# Side-chain recognition between a nanobody and a DUF2442 domain

A threonine on an exposed strand sat at the centre of the binding site, offering a partner both its side chain and its backbone. It belonged to the target, a DUF2442 domain-containing protein from the Bacteroidota/Chlorobiota group, and the binder was a nanobody.

Target sequence: MKQTAVISIKTVTYHEPYFITFRFSDGLVRTVDFGPFLRTAKNPMTKKYLDTKLFKNFAIEHGDIVWNDYELCFPIWDLYEGSI

Starting nanobody: QVQLQESGGGLVQAGGSLRLSCTTSGFTSSWKAISWFRQAPGEEREFVGAIFLRIDLTDYADSVEGRFTISRDNAKNTFYLQMNSLKTEDTAVYYCARMKPDRMFLGLERSYDVWGQGTQVTVSS

A model of the two together, with the target as the first chain:
């Protein structure tokens, strides 16, 4: 059965060093540790976000979590499903 | 060999409280998180809450936030789930689980590699 309801983020909370908690409009909570992703990335433009000053400076734009004008981003749906 | 064992389940009236325990063998400081999940008959396993072990962070499903609290006693290698203001909807088998260190998503059961056998909680009206 296809999901037709619109899912939106209600809150986003950052926790050091690389944790972000997403609270979605349907009550789902996802706490994500981005550490494994950043540590295993091969692209230096991705790995630079191991600097927590850069990592904590994100925004939600057009349904995505983004850093530095989409240099690093994750679609909301992938975070919701855990498909990263 | 790492093992988790839940205990403390039972029958409790709505509005009541119950504390579950999750005792571990082989706990080390390298563990990332311990989480509680629950499963009602005919339903899929549902995330309840988690405690991260290297940072001071707990997280809870929206349905239990404000009513349930996770804590730990390092001397006893034990994690607790304190459940207050229980509702009949909280009736389920409760499991504790250890998170795989290479996983990103706290609330997904596939992130966990060690599970306890479960303890039954029944909330009567």
């Amino acid at each position: 059965m296809k999901q037709t309801a619109v899912i939106s983020i209600k809150t986003v909370t950052y926790h050091e060093p690389y944790f972000i908690t997403f609270r979605f409009s349907d009550g789902l909570v996802r706490t994500v540790d981005f550490g494994p992703f950043l540590r295993t990335a091969k692209n230096p433009m991705t790995k630079k976000y191991l600097d927590t000053k850069l990592f904590k400076n994100f925004a939600i734009e057009h349904g995505d979590i983004v850093w530095n004008d989409y240099e690093l981003c994750f679609p909301i749906w992938d975070l919701y499903e855990g498909s990263i | 060999q790492v093992q988790l064992q839940e205990s403390g389940g039972g029958l409790v009236q709505a509005g009541g409280s119950l504390r579950l325990s999750c005792t571990t063998s082989g706990f080390t400081s390298s563990w990332k998180a311990i989480s509680w999940f629950r499963q009602a008959p005919g339903e899929e396993r549902e995330f309840v809450g988690a405690i991260f072990l290297r940072i001071d962070l707990t997280d809870y499903a929206d349905s239990v936030e404000g009513r349930f609290t996770i804590s730990r006693d390092n001397a006893k290698n034990t994690f607790y789930l304190q459940m207050n203001s229980l509702k009949t909807e909280d009736t389920a088998v409760y499991y504790c689980a250890r998170m795989k260190p290479d996983r990103m998503f706290l609330g997904l059961e596939r992130s966990y590699d060690v599970w306890g056998q479960g303890t039954q909680v029944t909330v009567s009206s």

All structures and binding outcomes described here were predicted by computation, not measured. Residues are numbered sequentially along each chain, without an antibody numbering scheme.

In the starting model, the binder's CDR3 loop lay along the strand bearing that threonine, Thr31, and reached a hydrophobic patch around target Ile84. CDR2 covered target His15 and Phe19, while binder Lys32 formed a salt bridge with target Asp33. Each variant was compared with its parent sequence, the best design up to that point.

## Gly107 to Gln

Binder Gly107, in CDR3, only grazed target Arg30. Its mutation to Gln was predicted to boost binding greatly, and the variant became the parent sequence.

Gln107 packed against target Arg30 and Thr31 and hydrogen-bonded to both the backbone and side chain of Thr31. Elsewhere, binder Asp62 gained a salt bridge with target Arg23. The gain probably came from an amide reaching polar groups that glycine had left unused.

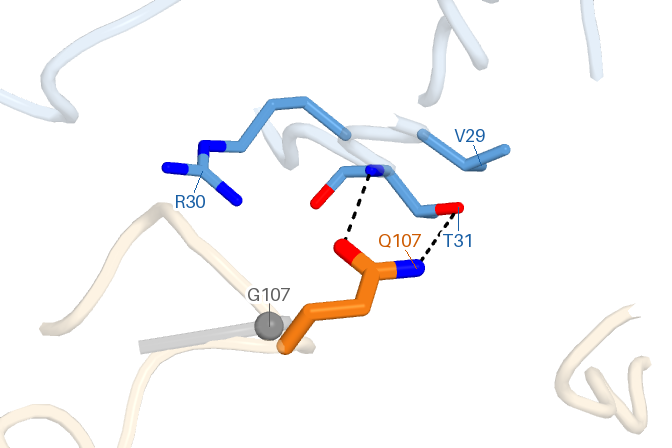
Gly107 to Gln beside target Val29, Arg30 and Thr31, with the old residue in gray, the new side chain in orange and target residues in blue. The close-ups each come from a single predicted structure, whose polar contacts are dashed; some don't hold up in repeat predictions, and the text doesn't count them.

## Asp102 to Thr, Met104 to Phe and Leu106 to Ile

In CDR3, Asp102 brushed target Pro36, Met104 lay against target Val32, Asp33, Phe34, Phe37 and Ile84, and Leu106 rested on target Thr31. The backbones of Met104 and Leu106 also bonded to the target strand.

Introducing Thr, Phe and Ile together was predicted to diminish binding sharply. No reliable complex emerged, and the loss could not be assigned to any one mutation.

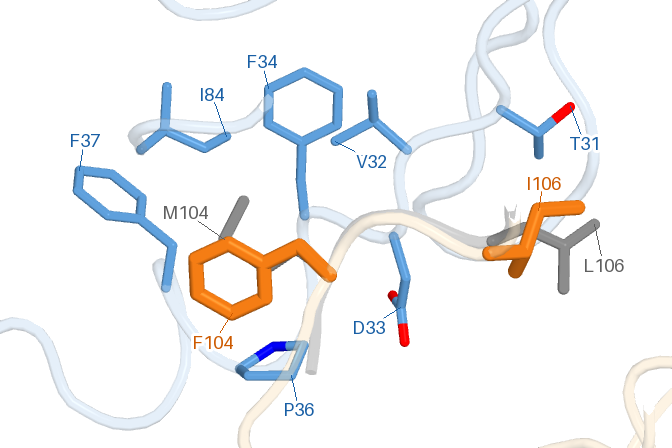
Met104 to Phe and Leu106 to Ile, with target residues including Thr31, Asp33, Phe37 and Ile84.

## Phe52 to Tyr, Phe105 to Gly and Leu108 to Phe

Binder Phe52, in CDR2, touched target Phe19. In CDR3, Phe105 nestled among target Arg30, Val32, Leu79, Gly82 and Ile84, and Leu108 leaned on Arg30. The three mutations were predicted to diminish binding heavily, leaving the nanobody's placement uncertain. Removing the Phe105 ring plausibly vacated a hydrophobic hollow, although that change was never tested alone.

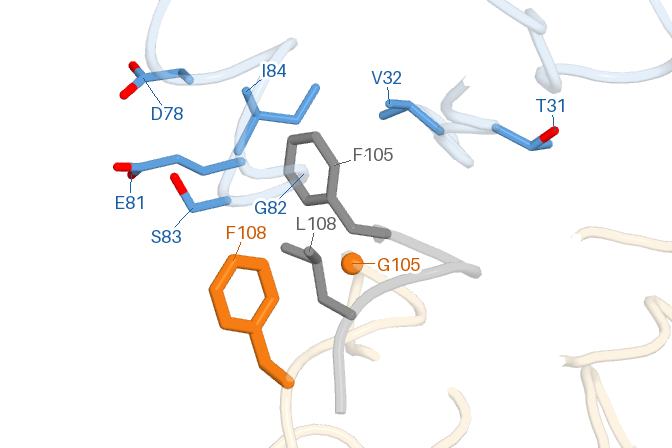
Phe105 to Gly and Leu108 to Phe, with target residues including Val32, Gly82 and Ile84.

## Phe52 to Trp, Asp59 to Pro and Gln107 to Pro

In the parent sequence, Phe52 met target Phe19, while Asp59 of CDR2 and Gln107 both hydrogen-bonded to target Thr31. This combination was predicted to diminish binding severely and gave no dependable arrangement. Proline cannot supply those side-chain hydrogen bonds and restricts the backbone, so either proline may have contributed, as may the bulkier Trp.

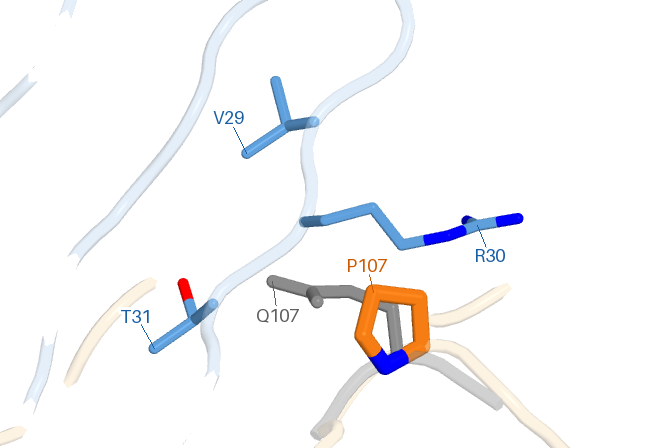
Gln107 to Pro, laid onto the parent's pose beside target Val29, Arg30 and Thr31.

## Met104 to Trp

Binder Met104, which lay in the patch lined by target Phe34, Phe37 and Ile84, was changed alone to Trp. The mutation was predicted to diminish binding greatly, and the chains found no convincing fit. A rigid indole probably could not adapt to a surface that suited flexible methionine.

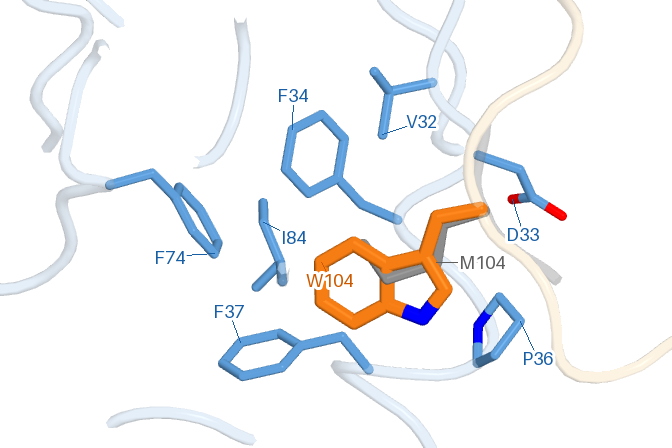
Met104 to Trp, with target residues including Phe34, Phe37, Phe74 and Ile84.

## Asp102 to Leu

Binder Asp102 made only glancing contact with target Pro36. Replacing it with Leu was predicted to diminish binding steeply, with no trustworthy complex to inspect. The contacts did not explain this, though the aspartate may have helped shape CDR3.

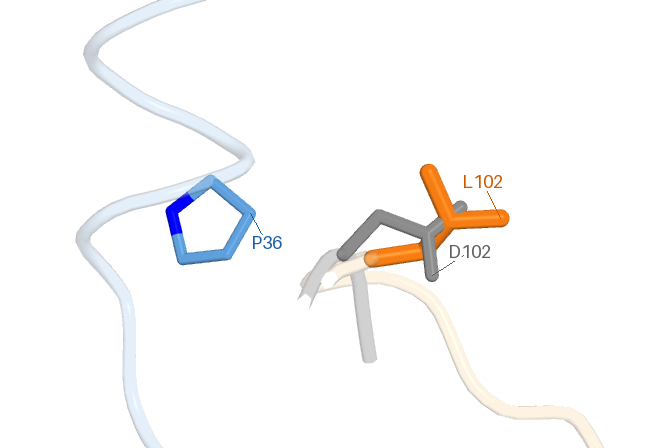
Asp102 to Leu, superimposed on the parent's pose near target Pro36.

## Phe52 to Trp, Phe105 to Leu and Arg110 to His

Binder Phe52 contacted target Phe19, Phe105 occupied the hollow by target Leu79, and Arg110 of CDR3 hydrogen-bonded to the backbone of target Glu81 and Gly82. Together, the mutations were predicted to diminish binding by a wide margin. The binding geometry was unresolved, so poorer filling by Leu, the shorter reach of His and crowding by Trp all remained possible causes.

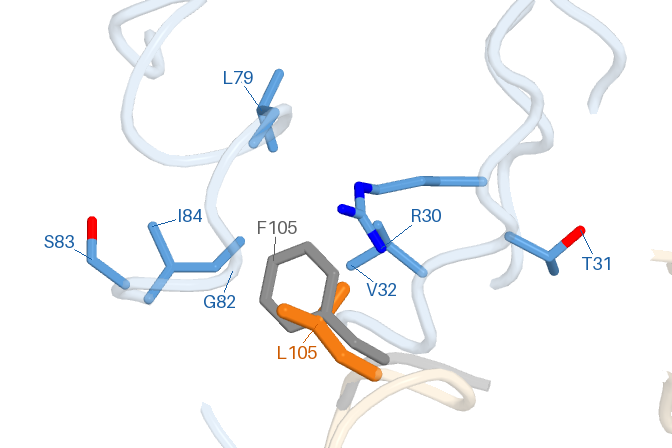
Phe105 to Leu, with target residues including Arg30, Val32, Leu79 and Ile84.

## Leu106 to Asp

Binder Leu106 packed against target Thr31 and shared a backbone hydrogen bond with it. Asp in its place was predicted to diminish binding drastically, and no credible complex formed. Burying a carboxylate against the strand would probably cost hydration with little in return.

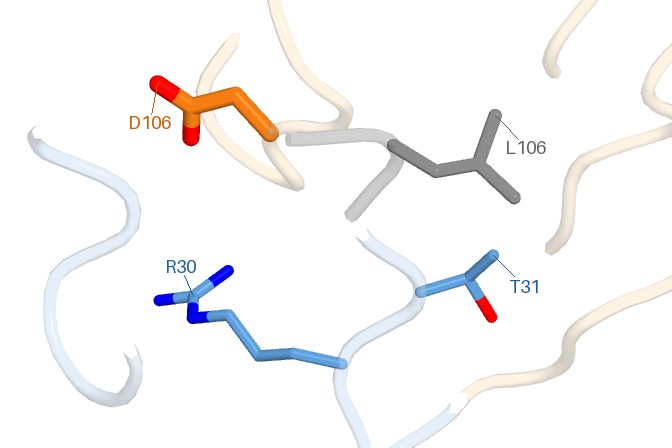
Leu106 to Asp beside target Arg30 and Thr31.

## Arg103 to Gly

Arg103, in the binder's CDR3, scarcely reached target Pro36. Trimming it to Gly was predicted to boost binding, and this variant became the parent sequence.

Gly103 only skimmed target Asp33 and Pro36, while binder Met104 lost contact with target Val32 and Phe34, and binder Arg110 lost its bond to target Glu81. Contacts therefore did not explain the gain. Glycine may have let the loop adopt a less strained turn.

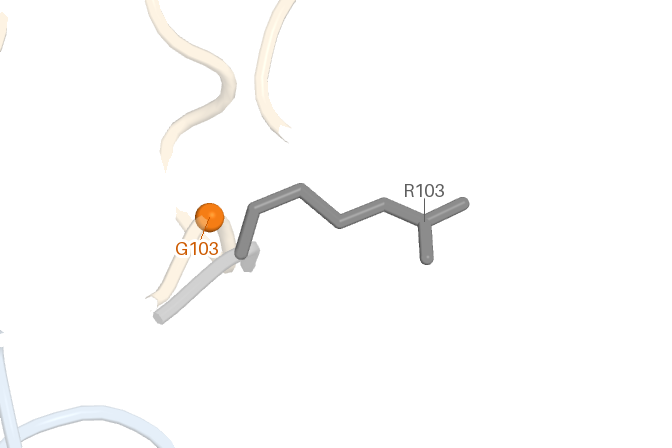
Arg103 to Gly, with no target residue close enough to be drawn.

## Phe52 to Ile

Binder Phe52, whose ring rested on target Phe19, was mutated to Ile. Predicted binding was essentially unchanged, and the parent sequence was kept. Ile52 still touched Phe19, although binder Ile55 no longer did, and binder Lys32 gained packing against target Asp33. An aliphatic side chain apparently served about as well as a ring here.

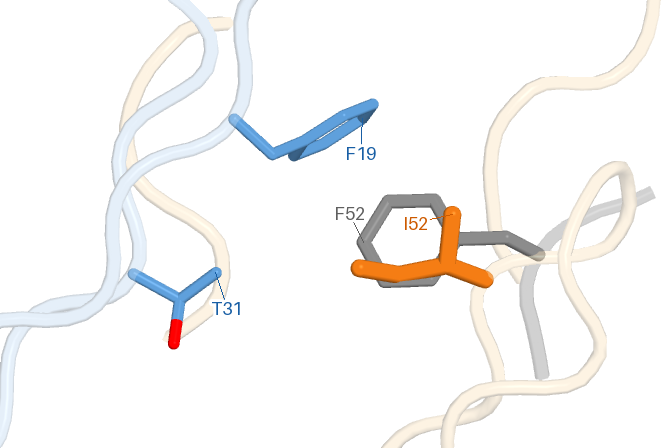
Phe52 to Ile beside target Phe19 and Thr31.

## Leu106 to Ser

Ser replaced binder Leu106, the residue paired with target Thr31. This was predicted to diminish binding greatly and left no well-defined complex. Because serine is neutral, charge alone seemed unlikely to explain the earlier Asp result; both mutations removed nonpolar bulk.

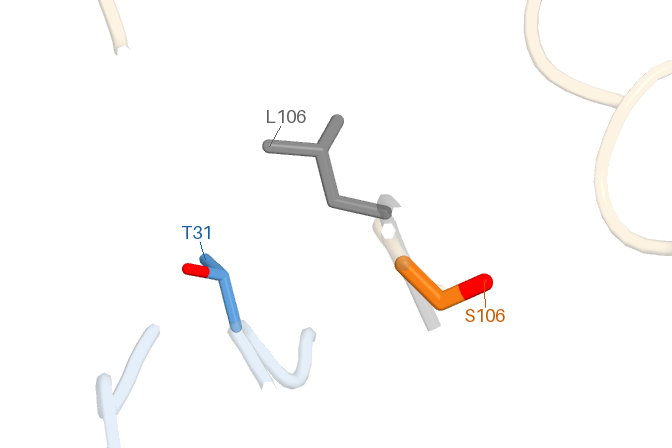
Leu106 to Ser, laid onto the parent's pose next to target Thr31.

## Leu106 to Tyr

The same binder leucine, lying against target Thr31, was next exchanged for Tyr. The larger residue was predicted to diminish binding sharply, again without a reliable placement. Taken with Asp and Ser, this suggested that the position needed leucine's shape as well as its hydrophobicity.

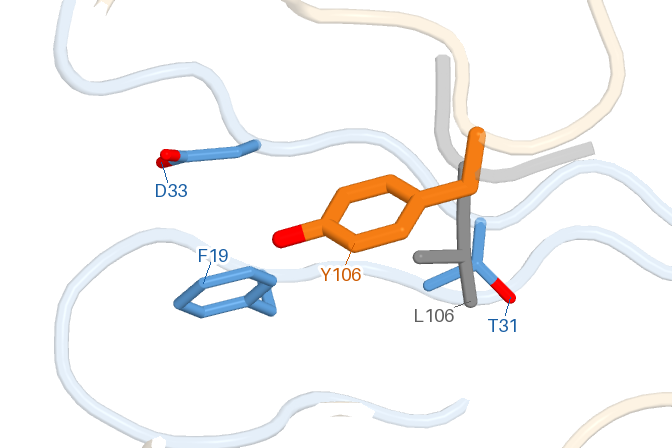
Leu106 to Tyr, with target Phe19, Thr31 and Asp33.

## Met104 to Tyr

In the current parent sequence, Met104 touched target Pro36 and Ile84 and made a backbone hydrogen bond with target Asp33. Mutation to Tyr was predicted to diminish binding. Tyr104 kept those interactions and added target Phe37, so lost contacts were not the explanation. The ring may simply have fitted less comfortably than a flexible chain.

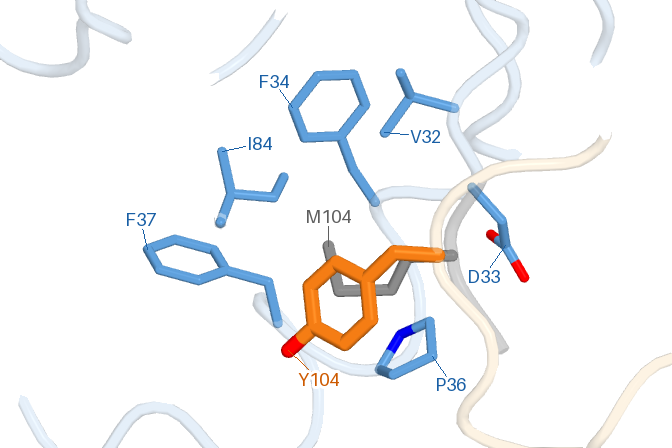
Met104 to Tyr, with target residues including Asp33, Pro36, Phe37 and Ile84.

## Trp31 to Phe

Binder Trp31, in CDR1, had no consistent contact with the target. Changing it to Phe left predicted binding about level, and the mutation was not carried forward. Phe31 made no lasting contact either, as expected of a position outside the interface.

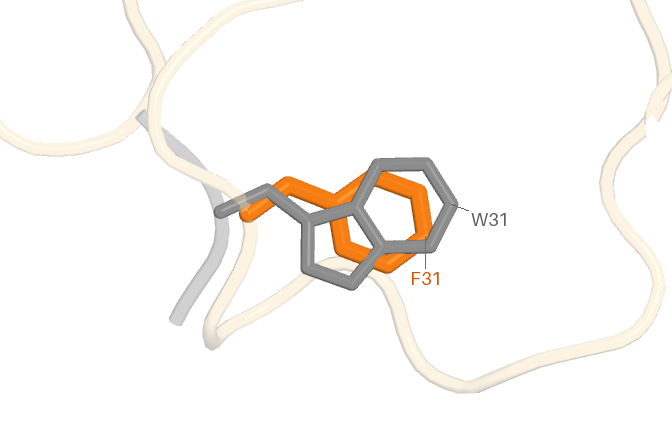
Binder Trp31 to Phe, with no target residue near enough to be drawn.

## Phe52 to Ile, Arg54 to Thr and Asp59 to Thr

Within CDR2, Phe52 met target Phe19, Arg54 had no steady partner on the target, and Asp59 hydrogen-bonded to target Thr31. The three mutations were predicted to boost binding, and all entered the parent sequence.

Ile52 retained the Phe19 contact, Thr54 lightly touched the same ring, and Thr59 gave up the hydrogen bond. Binder Ile55 gained contact with target His15. Since Ile52 alone had been neutral, the benefit probably required one or both threonines, perhaps by letting CDR2 settle differently.

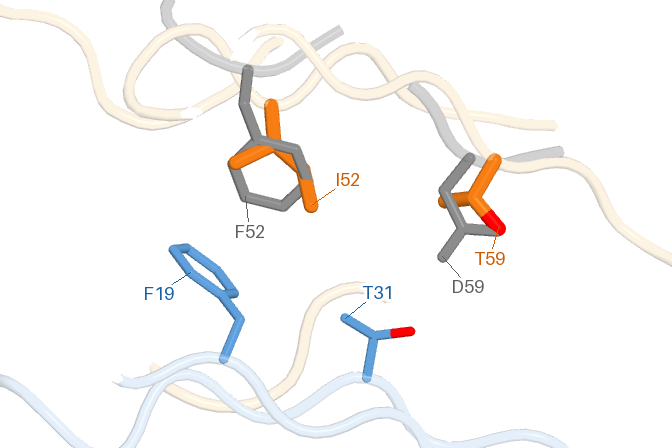
Phe52 to Ile and Asp59 to Thr beside target Phe19 and Thr31.

## Met104 to Phe

Binder Met104 now lay against target Phe34, Pro36, Phe37 and Ile84. Phe, introduced alone this time, was predicted to diminish binding greatly.

Phe104 preserved the backbone bond to target Asp33 but traded packing against Pro36 and Phe37 for Val32 and Asp33. Binder Leu108 also lost contact with target Arg30. As with Trp and Tyr, a rigid ring appeared ill suited to this patch, although the contacts did not show why Tyr had cost less in its own parent sequence.

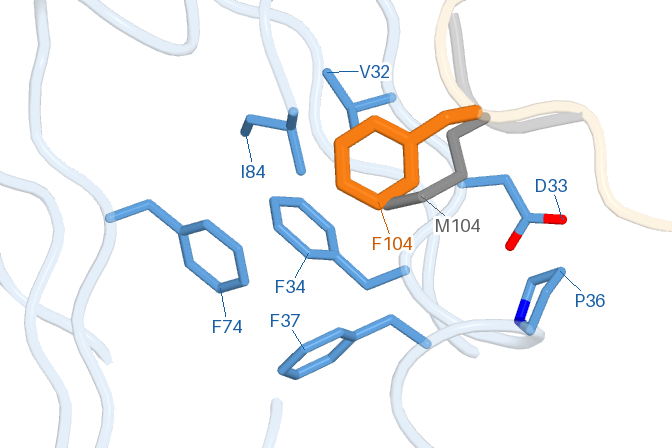
Met104 to Phe, with target residues including Val32, Asp33, Phe34 and Ile84.

## The best design and what the target favored

The top-ranked nanobody combined Phe52 to Ile, Arg54 to Thr, Asp59 to Thr, Arg103 to Gly and Gly107 to Gln. Together these were predicted to boost binding greatly over the start, with a confidently modelled interface.

Final nanobody: QVQLQESGGGLVQAGGSLRLSCTTSGFTSSWKAISWFRQAPGEEREFVGAIILTIDLTTYADSVEGRFTISRDNAKNTFYLQMNSLKTEDTAVYYCARMKPDGMFLQLERSYDVWGQGTQVTVSS

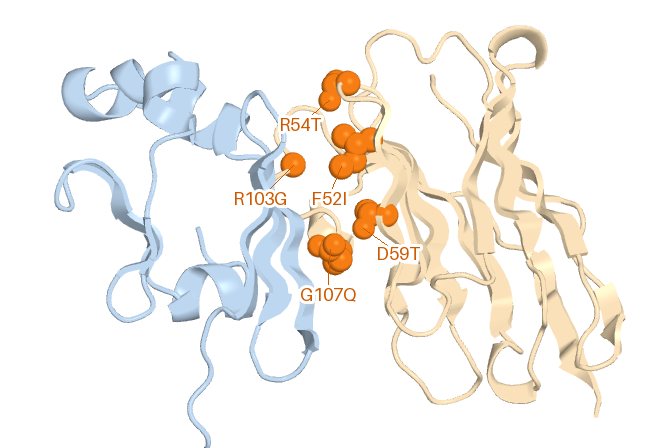
The whole final complex, with the target in pale blue, the binder in pale orange and side chains that differ from the start as orange spheres.

The predictions favored a CDR3 that paired its backbone with target Thr31 and Asp33 and carried closely fitted side chains: flexible Met at 104, Leu at 106, and Gln at 107 to hydrogen-bond with Thr31. Phe105 filled the hollow by target Leu79, though it was changed only alongside other residues. Earlier in the loop, Asp was preferred to Leu at 102, and Gly to Arg at 103.

Around this core, the favored design placed nonpolar residues at binder positions 52, 55 and 57 over target His15 and Phe19, with salt bridges from binder Lys32 to target Asp33 and from binder Asp62 to target Arg23. The predictions argued against aromatic rings at 104 and against acidic, small polar or bulky aromatic residues at 106.